Editing an antibody against ribosomal protein uS15

A lysine forms the very tip of the target chain, ending a short loop beside helices rich in arginine and dotted with hydrophobic side chains. The target is small ribosomal subunit protein uS15, and the binder is an antibody Fv. All structures and outcomes here are computed from predicted complexes and their interfaces, not measured.

Target sequence: MSVTKEKIEELTKEFGENENNSGATETQIAIFTERIRNITSHLKQNKKDHSGRRGLVILVSKRRRLLDYLRKNNVDGYKNILEKLKIRK

Starting design: VH: QVQLVQSGAEVKKPGASVKVSCKAFGYSFTFYGIHWVRQAPGQGLEWVGWIDPKDGETNYAQKFQGRVTMTRDTSISTAYMELSRLRSDDTAVYYCARSEGGDEVFDIWGQGTMVTVSS VL: DIQMTQSPSSVSASVGDRVTIACRASESIVIFLNWYQQRPGKAPQLLIYAAVLLASGVPSRFSGSGSGTDFTLTINSLQPEDFATYYCQQGLDYPVTFGGGTKLEIK

A model of the two together, with the target as the first chain:
């Protein structure tokens, strides 16, 4: 599942303007979270979409790496992104 | 080294309460969720509940609602699970496990705490 | 609640064998299926998350497959240290639920 251009611009604006040098990472996490949610909803309805399933696995793996990077390099940014995107711990 | 260290074994009588501790080492305690999972002797794994160490938000399995309380003390990086009105079928090893955001993947587990409930 | 059903409940196999363990969810959990190994007297250890991704340090003889409701853990070329009970667990919704376990024994 793709994220709309308008949504990407919205997320880039919201997260890319934070006070530290991690804004690009936070923006990518936000975009991946949106994609994960969209694909998860889609796959609940469309079990035969094997390309979508593979894409979801890849996104989950990538977001986990970015969250790990953010946690190590910007503690406050990490806390903020979990709260704003409502990612359960 | 990242680890969760739990309090020692407990022997309790029916009707009593038990409080198990789980101390985190080697990572930022408030960054990960803490889940509690129990295992009766010779049986499988059963989820008890979860706590967010940052704000203390919890979610309990319905079976334990009203008997379990999960808390934490962030100043000592320690989570607690208290189970009240114990009965013999609460005899189990109780594990704490941490989860990372986005899904319920338990990558680090405590060593377990045996709670025996007998008259 | 999402019920997780494992089969078989136990399996006997020889070193070098290929072993397959099945896990079925009562409703779609998409890819949010994890596998754990528990050796006797020890805490469980994460093997696989997101149905197919190996956890750090897990040997490549372990693999996972499936999505939706039907999932499989495969151990290729069984080793003596693989004696354990294996649990699947869904991570989509609360309450978190586990399969009943599959005990792997050597012949």
């Amino acid at each position: 599942m793709s994220v709309t251009k308008e949504k990407i611009e919205e997320l880039t604006k919201e997260f890319g303007e934070n006070e530290n040098n991690s804004g690009a990472t936070e923006t990518q996490i936000a975009i991946f979270t949106e994609r994960i949610r969209n694909i998860t909803s889609h796959l609940k309805q469309n079990k035969k979409d094997h390309s979508g399933r593979r894409g979801l696995v890849i996104l989950v793996s990538k977001r986990r790496r970015l969250l790990d990077y953010l946690r190590k390099n910007n503690v406050d940014g990490y806390k903020n992104i979990l709260e704003k995107l409502k990612i359960r711990k | 080294q990242v680890q969760l260290v739990q309090s020692g074994a407990e022997v309790k009588k029916p009707g009593a309460s038990v409080k198990v501790s789980c101390k985190a080492f080697g990572y930022s305690f408030t960054f990960y969720g803490i889940h509690w999972v129990r295992q009766a002797p010779g049986q499988g794994l059963e989820w008890v509940g979860w706590i967010d160490p940052k704000d203390g938000e919890t979610n309990y399995a319905q079976k334990f609602q009203g008997r379990v309380t999960m808390t934490r003390d962030t100043s000592i990086s320690t989570a607690y699970m208290e189970l009240s009105r114990l009965r013999s079928d609460d005899t189990a090893v109780y594990y704490c496990a941490r989860s990372e955001g986005g899904d319920e993947v338990f990558d680090i587990w405590g060593q377990g705490t045996m709670v025996t409930v007998s008259s | 609640d999402i019920q997780m059903t494992q089969s078989p409940s136990s399996v006997s196999a020889s070193v070098g064998d290929r072993v397959t363990i099945a896990c079925r969810a009562s409703e779609s959990i998409v890819i949010f299926l994890n596998w754990y190994q528990q050796r006797p007297g020890k805490a469980p250890q994460l093997l696989i998350y997101a149905a197919v991704l190996l956890a750090s340090g897990v040997p490549s003889r372990f693999s996972g497959s499936g999505s939706g409701t039907d999932f499989t853990l495969t151990i290729n070329s069984l080793q003596p240290e693989d004696f354990a009970t294996y649990y699947c667990q869904q991570g989509l919704d609360y309450p978190v639920t586990f399969g009943g376990g599959t005990k792997l024994e050597i012949k």

Numbering runs sequentially along each chain rather than following an antibody scheme. Antibody residues are marked heavy or light, and all others belong to the target. Each design is built on and compared with the current lead, initially the starting design.

What does light I31->L do? This CDR-L1 isoleucine rests against R53, L56 and V57 on a target helix.

Result: The design is less likely to bind, by the model, and the edit is dropped. No reliable pose emerges, so the new contacts are unknown. Both side chains are hydrophobic, which suggests that isoleucine's branching near the backbone fits this patch better.

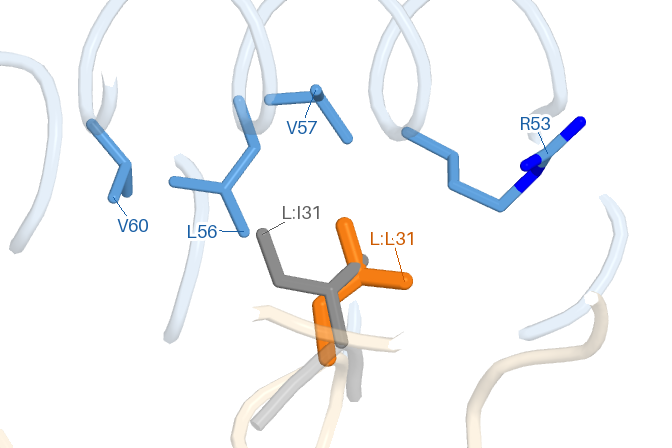
Light I31->L beside R53, L56, V57 and V60, with the old side chain gray, the new one orange and target residues blue. The close-ups each come from a single predicted structure, whose polar contacts are dashed; some don't hold up in repeat predictions, and the text doesn't count them.

What comes of heavy K54->S? The CDR-H2 lysine forms a salt bridge with E83.

Result: The model finds this design more likely to bind, and it becomes the current lead. Serine hydrogen-bonds to K89, while R88 gains packing from heavy W50 and a hydrogen bond from light Y94. Removing a long, positive side chain near K89 may let the target's basic tail settle against the antibody.

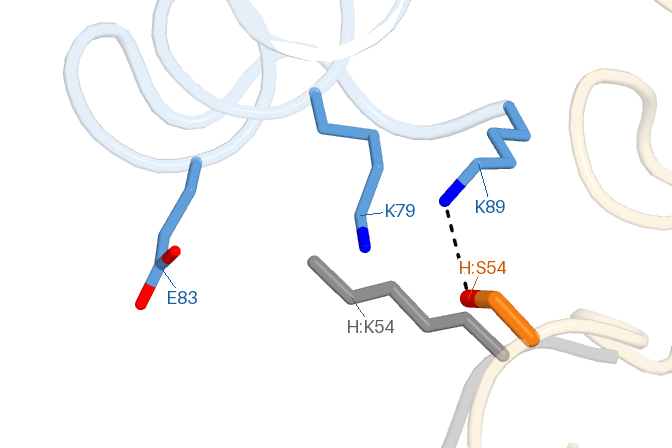
Heavy K54->S with K79, E83 and K89.

How does heavy D103->L fare? In the current lead, this CDR-H3 aspartate pairs with the charge of R64.

Result: Binding is more likely, by the model, and the edit is carried forward. Leucine lies against R64, and the backbone of heavy G102 gains a hydrogen bond to R63. Arginine has a hydrocarbon stem that leucine can cover, and with heavy E100 available to meet its charge, the aspartate may be dispensable.

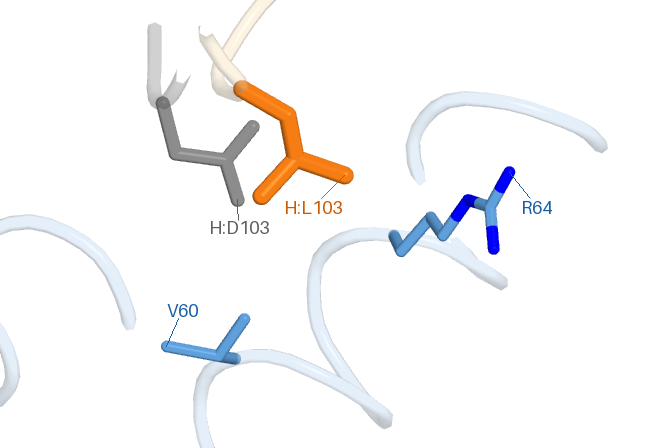
Heavy D103->L next to V60 and R64.

What if heavy F31->G and heavy E100->V come together? The CDR-H1 phenylalanine nestles among R71, V75, Y78 and K79, its backbone hydrogen-bonded to Y78. The CDR-H3 glutamate lies along R64 and forms a salt bridge with it.

Result: The model rates the design far less likely to bind and cannot place it with confidence. Neither edit is kept. Losing the ring's broad contact, the charge pair or both could be responsible.

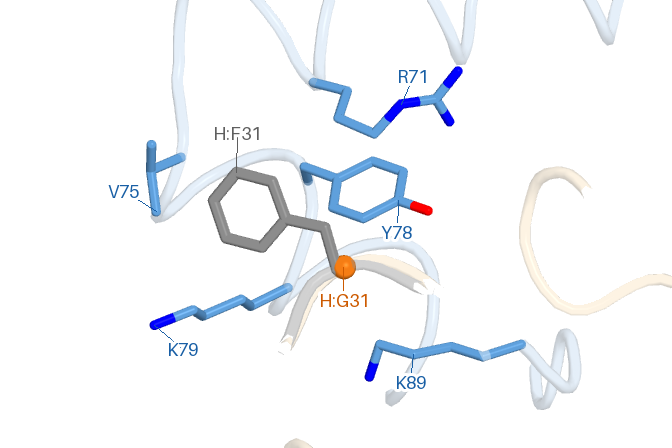
Heavy F31->G, overlaid on the earlier pose, with R71, V75, Y78, K79 and K89.

What happens with heavy G102->E? This CDR-H3 glycine uses its backbone to hydrogen-bond with R63 and with the backbone of R88.

Result: By the model, the design is far less likely to bind, so glycine stays. Glutamate forms salt bridges with R37 and R63, touches I87 and retains a backbone hydrogen bond to R88. Heavy E100 gains a salt bridge to R71, but heavy L103 leaves R64. The added contacts do not explain the decline; perhaps the loop needs glycine's small size or backbone freedom.

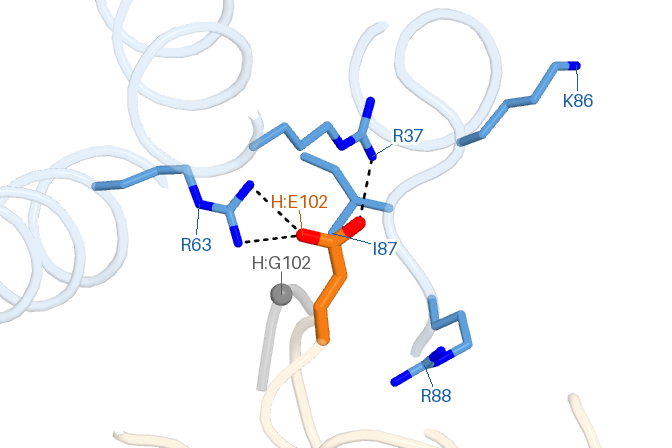
Heavy G102->E among R37, R63, K86, I87 and R88.

And heavy T30->L with heavy G102->D? The CDR-H1 threonine only grazes K89, while the glycine makes its backbone bonds to R63 and R88.

Result: This pair makes binding far less likely in the model and is set aside. Leucine still hardly reaches K89. Aspartate pairs with R63 and preserves the backbone bond to R88, heavy E100 gains a salt bridge to R71, and heavy L103 shifts from R64 to V60. The resemblance to the previous design casts suspicion on replacing glycine, though these edits are not tested separately.

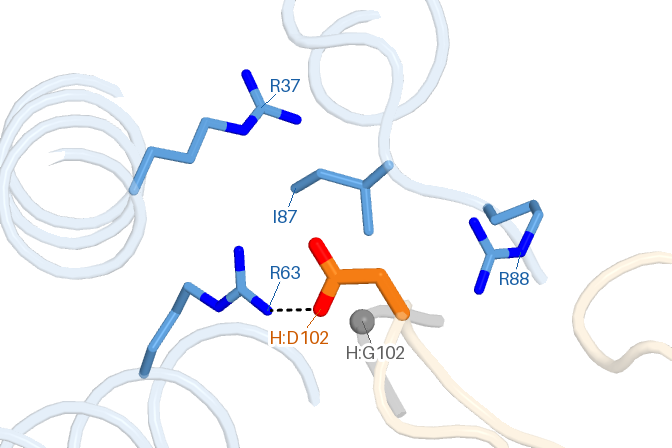
Heavy G102->D among R37, R63, I87 and R88.

What follows from heavy E100->G? The glutamate offers R64 both packing and an opposite charge.

Result: The design is less likely to bind, according to the model, and the current lead stands. Glycine makes only glancing contact with R64 and K89. Heavy G102 loses its bond to R63, and heavy L103 moves from R64 to V60. A backbone hydrogen bond from heavy T30 to K89 and packing of heavy E104 against R88 appear, but seemingly cannot offset the lost contact with R64.

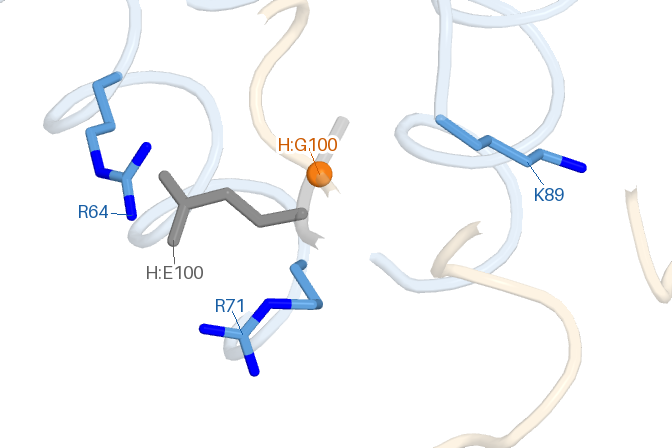
Heavy E100->G with R64, R71 and K89.

What is the effect of heavy S54->A? The serine hydrogen-bonds to K89.

Result: Modelled binding becomes far less likely, and serine is retained. There is no dependable pose to inspect. Since alanine is serine without the hydroxyl, that polar group probably contributes in its own right, and smallness alone is not enough.

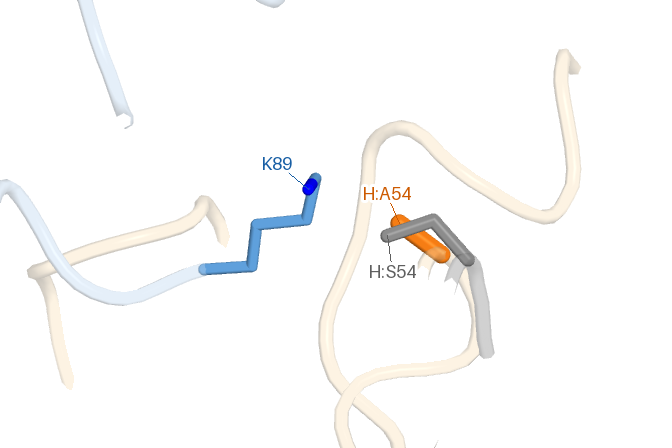
Heavy S54->A near K89, overlaid on the earlier pose.

How do light S28->Y and light Y49->W fare together? The CDR-L1 serine just brushes K44, and the framework tyrosine rests on R64 and hydrogen-bonds to it.

Result: The model judges the design less likely to bind, and both edits are dropped. The new tyrosine spreads over L43, K44 and K47, while tryptophan contacts V60 and R64 without the hydrogen bond. That lost bond may outweigh the extra packing, but either edit could carry the cost.

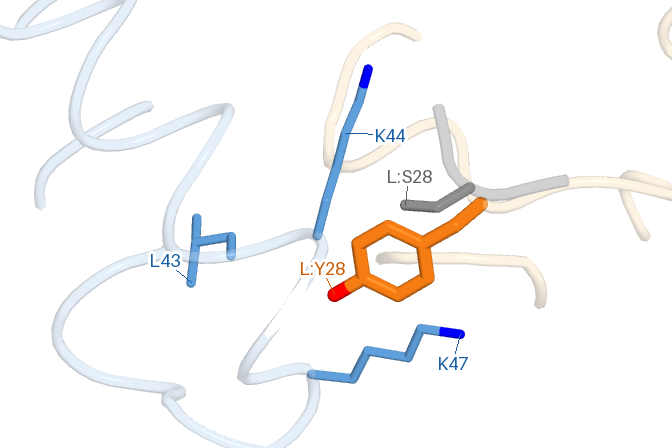
Light S28->Y beside L43, K44 and K47.

What about heavy W50->L with heavy S99->D? The CDR-H2 tryptophan and CDR-H3 serine each hydrogen-bond to the backbone of K89.

Result: The design is far less likely to bind, by the model, and is discarded. Its placement on the target is uncertain. Neither leucine nor a charged aspartate can donate a side-chain hydrogen bond, so either might unsettle the end of the target chain.

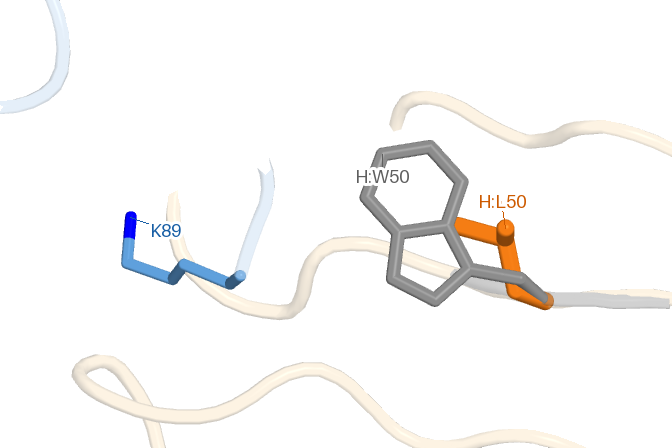
Heavy W50->L near K89, overlaid on the earlier pose.

What does heavy D52->Q change? This CDR-H2 aspartate sits against K89 in a salt bridge.

Result: The model makes binding far less likely and yields no trustworthy pose, so aspartate remains. Glutamine is longer and neutral, suggesting that K89 is best met here by a short, negative side chain.

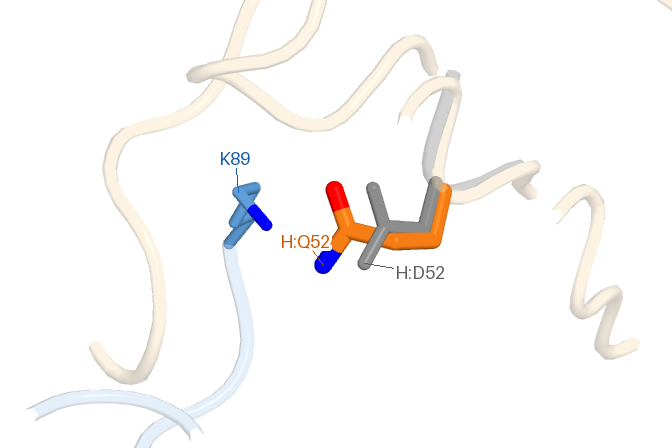
Heavy D52->Q near K89, overlaid on the earlier pose.

What does heavy S99->D do alone? The serine's partner is the backbone of K89.

Result: This design is also far less likely to bind in the model, with no reliable pose, and is not kept. The edit is therefore damaging even with heavy W50 intact. K89 ends the chain, so aspartate may put a negative charge near its terminal carboxylate, where serine offers a hydrogen bond.

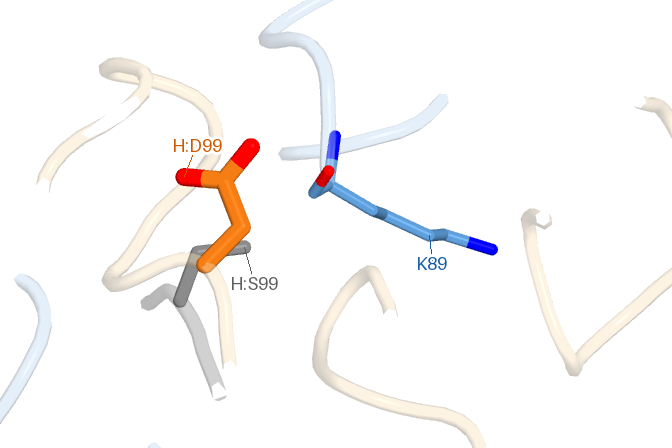
Heavy S99->D near K89.

What comes of heavy Y32->F with heavy D55->S? The CDR-H1 tyrosine leans on R71 and hydrogen-bonds to it, while the CDR-H2 aspartate has no consistent target contact.

Result: Together they make binding more likely, by the model, and this design becomes the current lead. Phenylalanine stays against R71 without the hydrogen bond, and serine likewise finds no steady partner. The contacts do not explain the gain, and neither edit can be credited alone.

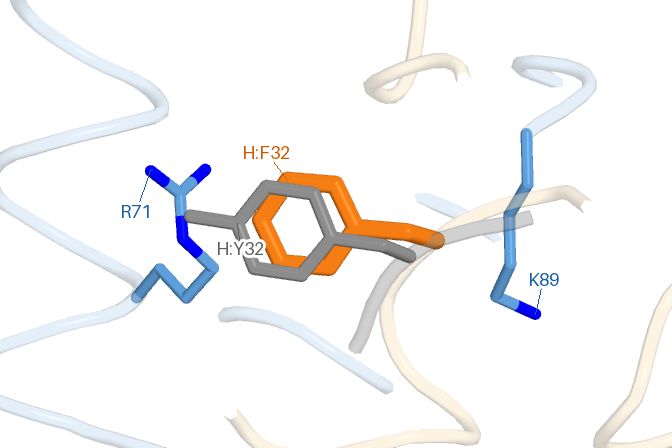
Heavy Y32->F with R71 and K89.

What happens with heavy E100->K? In the current lead, the glutamate still lies along R64 and pairs with its charge.

Result: By the model, binding is far less likely, and the edit is rejected. Lysine touches R64 but cannot form the salt bridge. Heavy L103 slips from R64 to V60, light F32 loses L56, and light L53 loses S61. A positive charge facing arginine plausibly disturbs the wider interface.

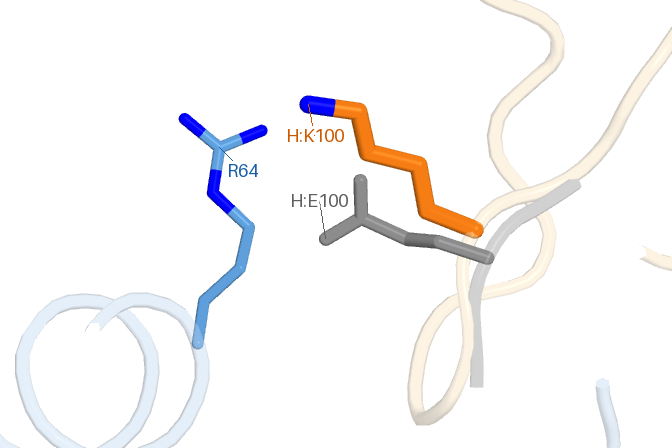
Heavy E100->K beside R64.

And heavy E100->R? The edit replaces the same glutamate, with its packing and salt bridge at R64.

Result: The model finds this design far less likely to bind, so glutamate stays. The new arginine presses against R64, bringing like charges together. Heavy G102 loses its bond to R63, and heavy L103 again trades R64 for V60. Both positive replacements cost more than glycine does, consistent with repulsion adding to the loss of the salt bridge.

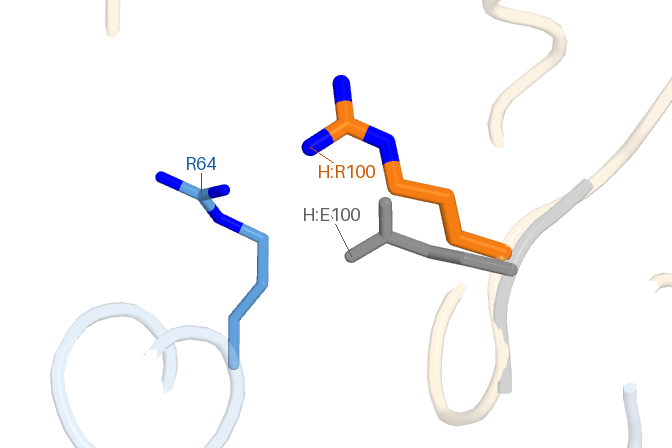
Heavy E100->R beside R64.

The best design overall carries heavy Y32->F, heavy K54->S, heavy D55->S and heavy D103->L, with the light chain unchanged. By the model, it is far more likely to bind than the starting design, and its interface is predicted with moderate confidence.

Final design: VH: QVQLVQSGAEVKKPGASVKVSCKAFGYSFTFFGIHWVRQAPGQGLEWVGWIDPSSGETNYAQKFQGRVTMTRDTSISTAYMELSRLRSDDTAVYYCARSEGGLEVFDIWGQGTMVTVSS VL: DIQMTQSPSSVSASVGDRVTIACRASESIVIFLNWYQQRPGKAPQLLIYAAVLLASGVPSRFSGSGSGTDFTLTINSLQPEDFATYYCQQGLDYPVTFGGGTKLEIK

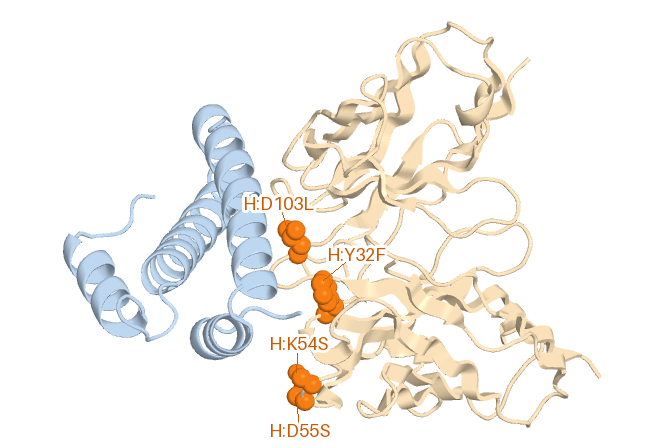
The whole final complex, with the target pale blue, the binder pale orange and side chains that differ from the start as orange spheres.

What does this target want from a binder? The predictions favor a polar cradle for K89, with a short acid at heavy 52, a small hydroxyl side chain at heavy 54, and hydrogen bonds to its backbone from heavy S99 and heavy W50. Neighboring R88 meets heavy E104 and light Y94, though no edit tests those. Around R64, they favor an acid at heavy 100, a hydrophobic leucine at heavy 103 and glycine at heavy 102, whose backbone bonds to R63 and R88.

Along the helices, the favored design sets aromatic rings at heavy 31 and heavy 32 against the R71 patch, keeps light Y49 hydrogen-bonded to R64, and fits light I31 onto R53, L56 and V57. The evidence for these rings, and for heavy W50, comes only from paired edits. The predictions argue against positive charge at heavy 100, an acid at heavy 99 or heavy 102, and removing the polar partners of K89. They also give no assurance that extra contacts help, since the designs that add them while giving up packing or a hydrogen bond at R64 fare worse.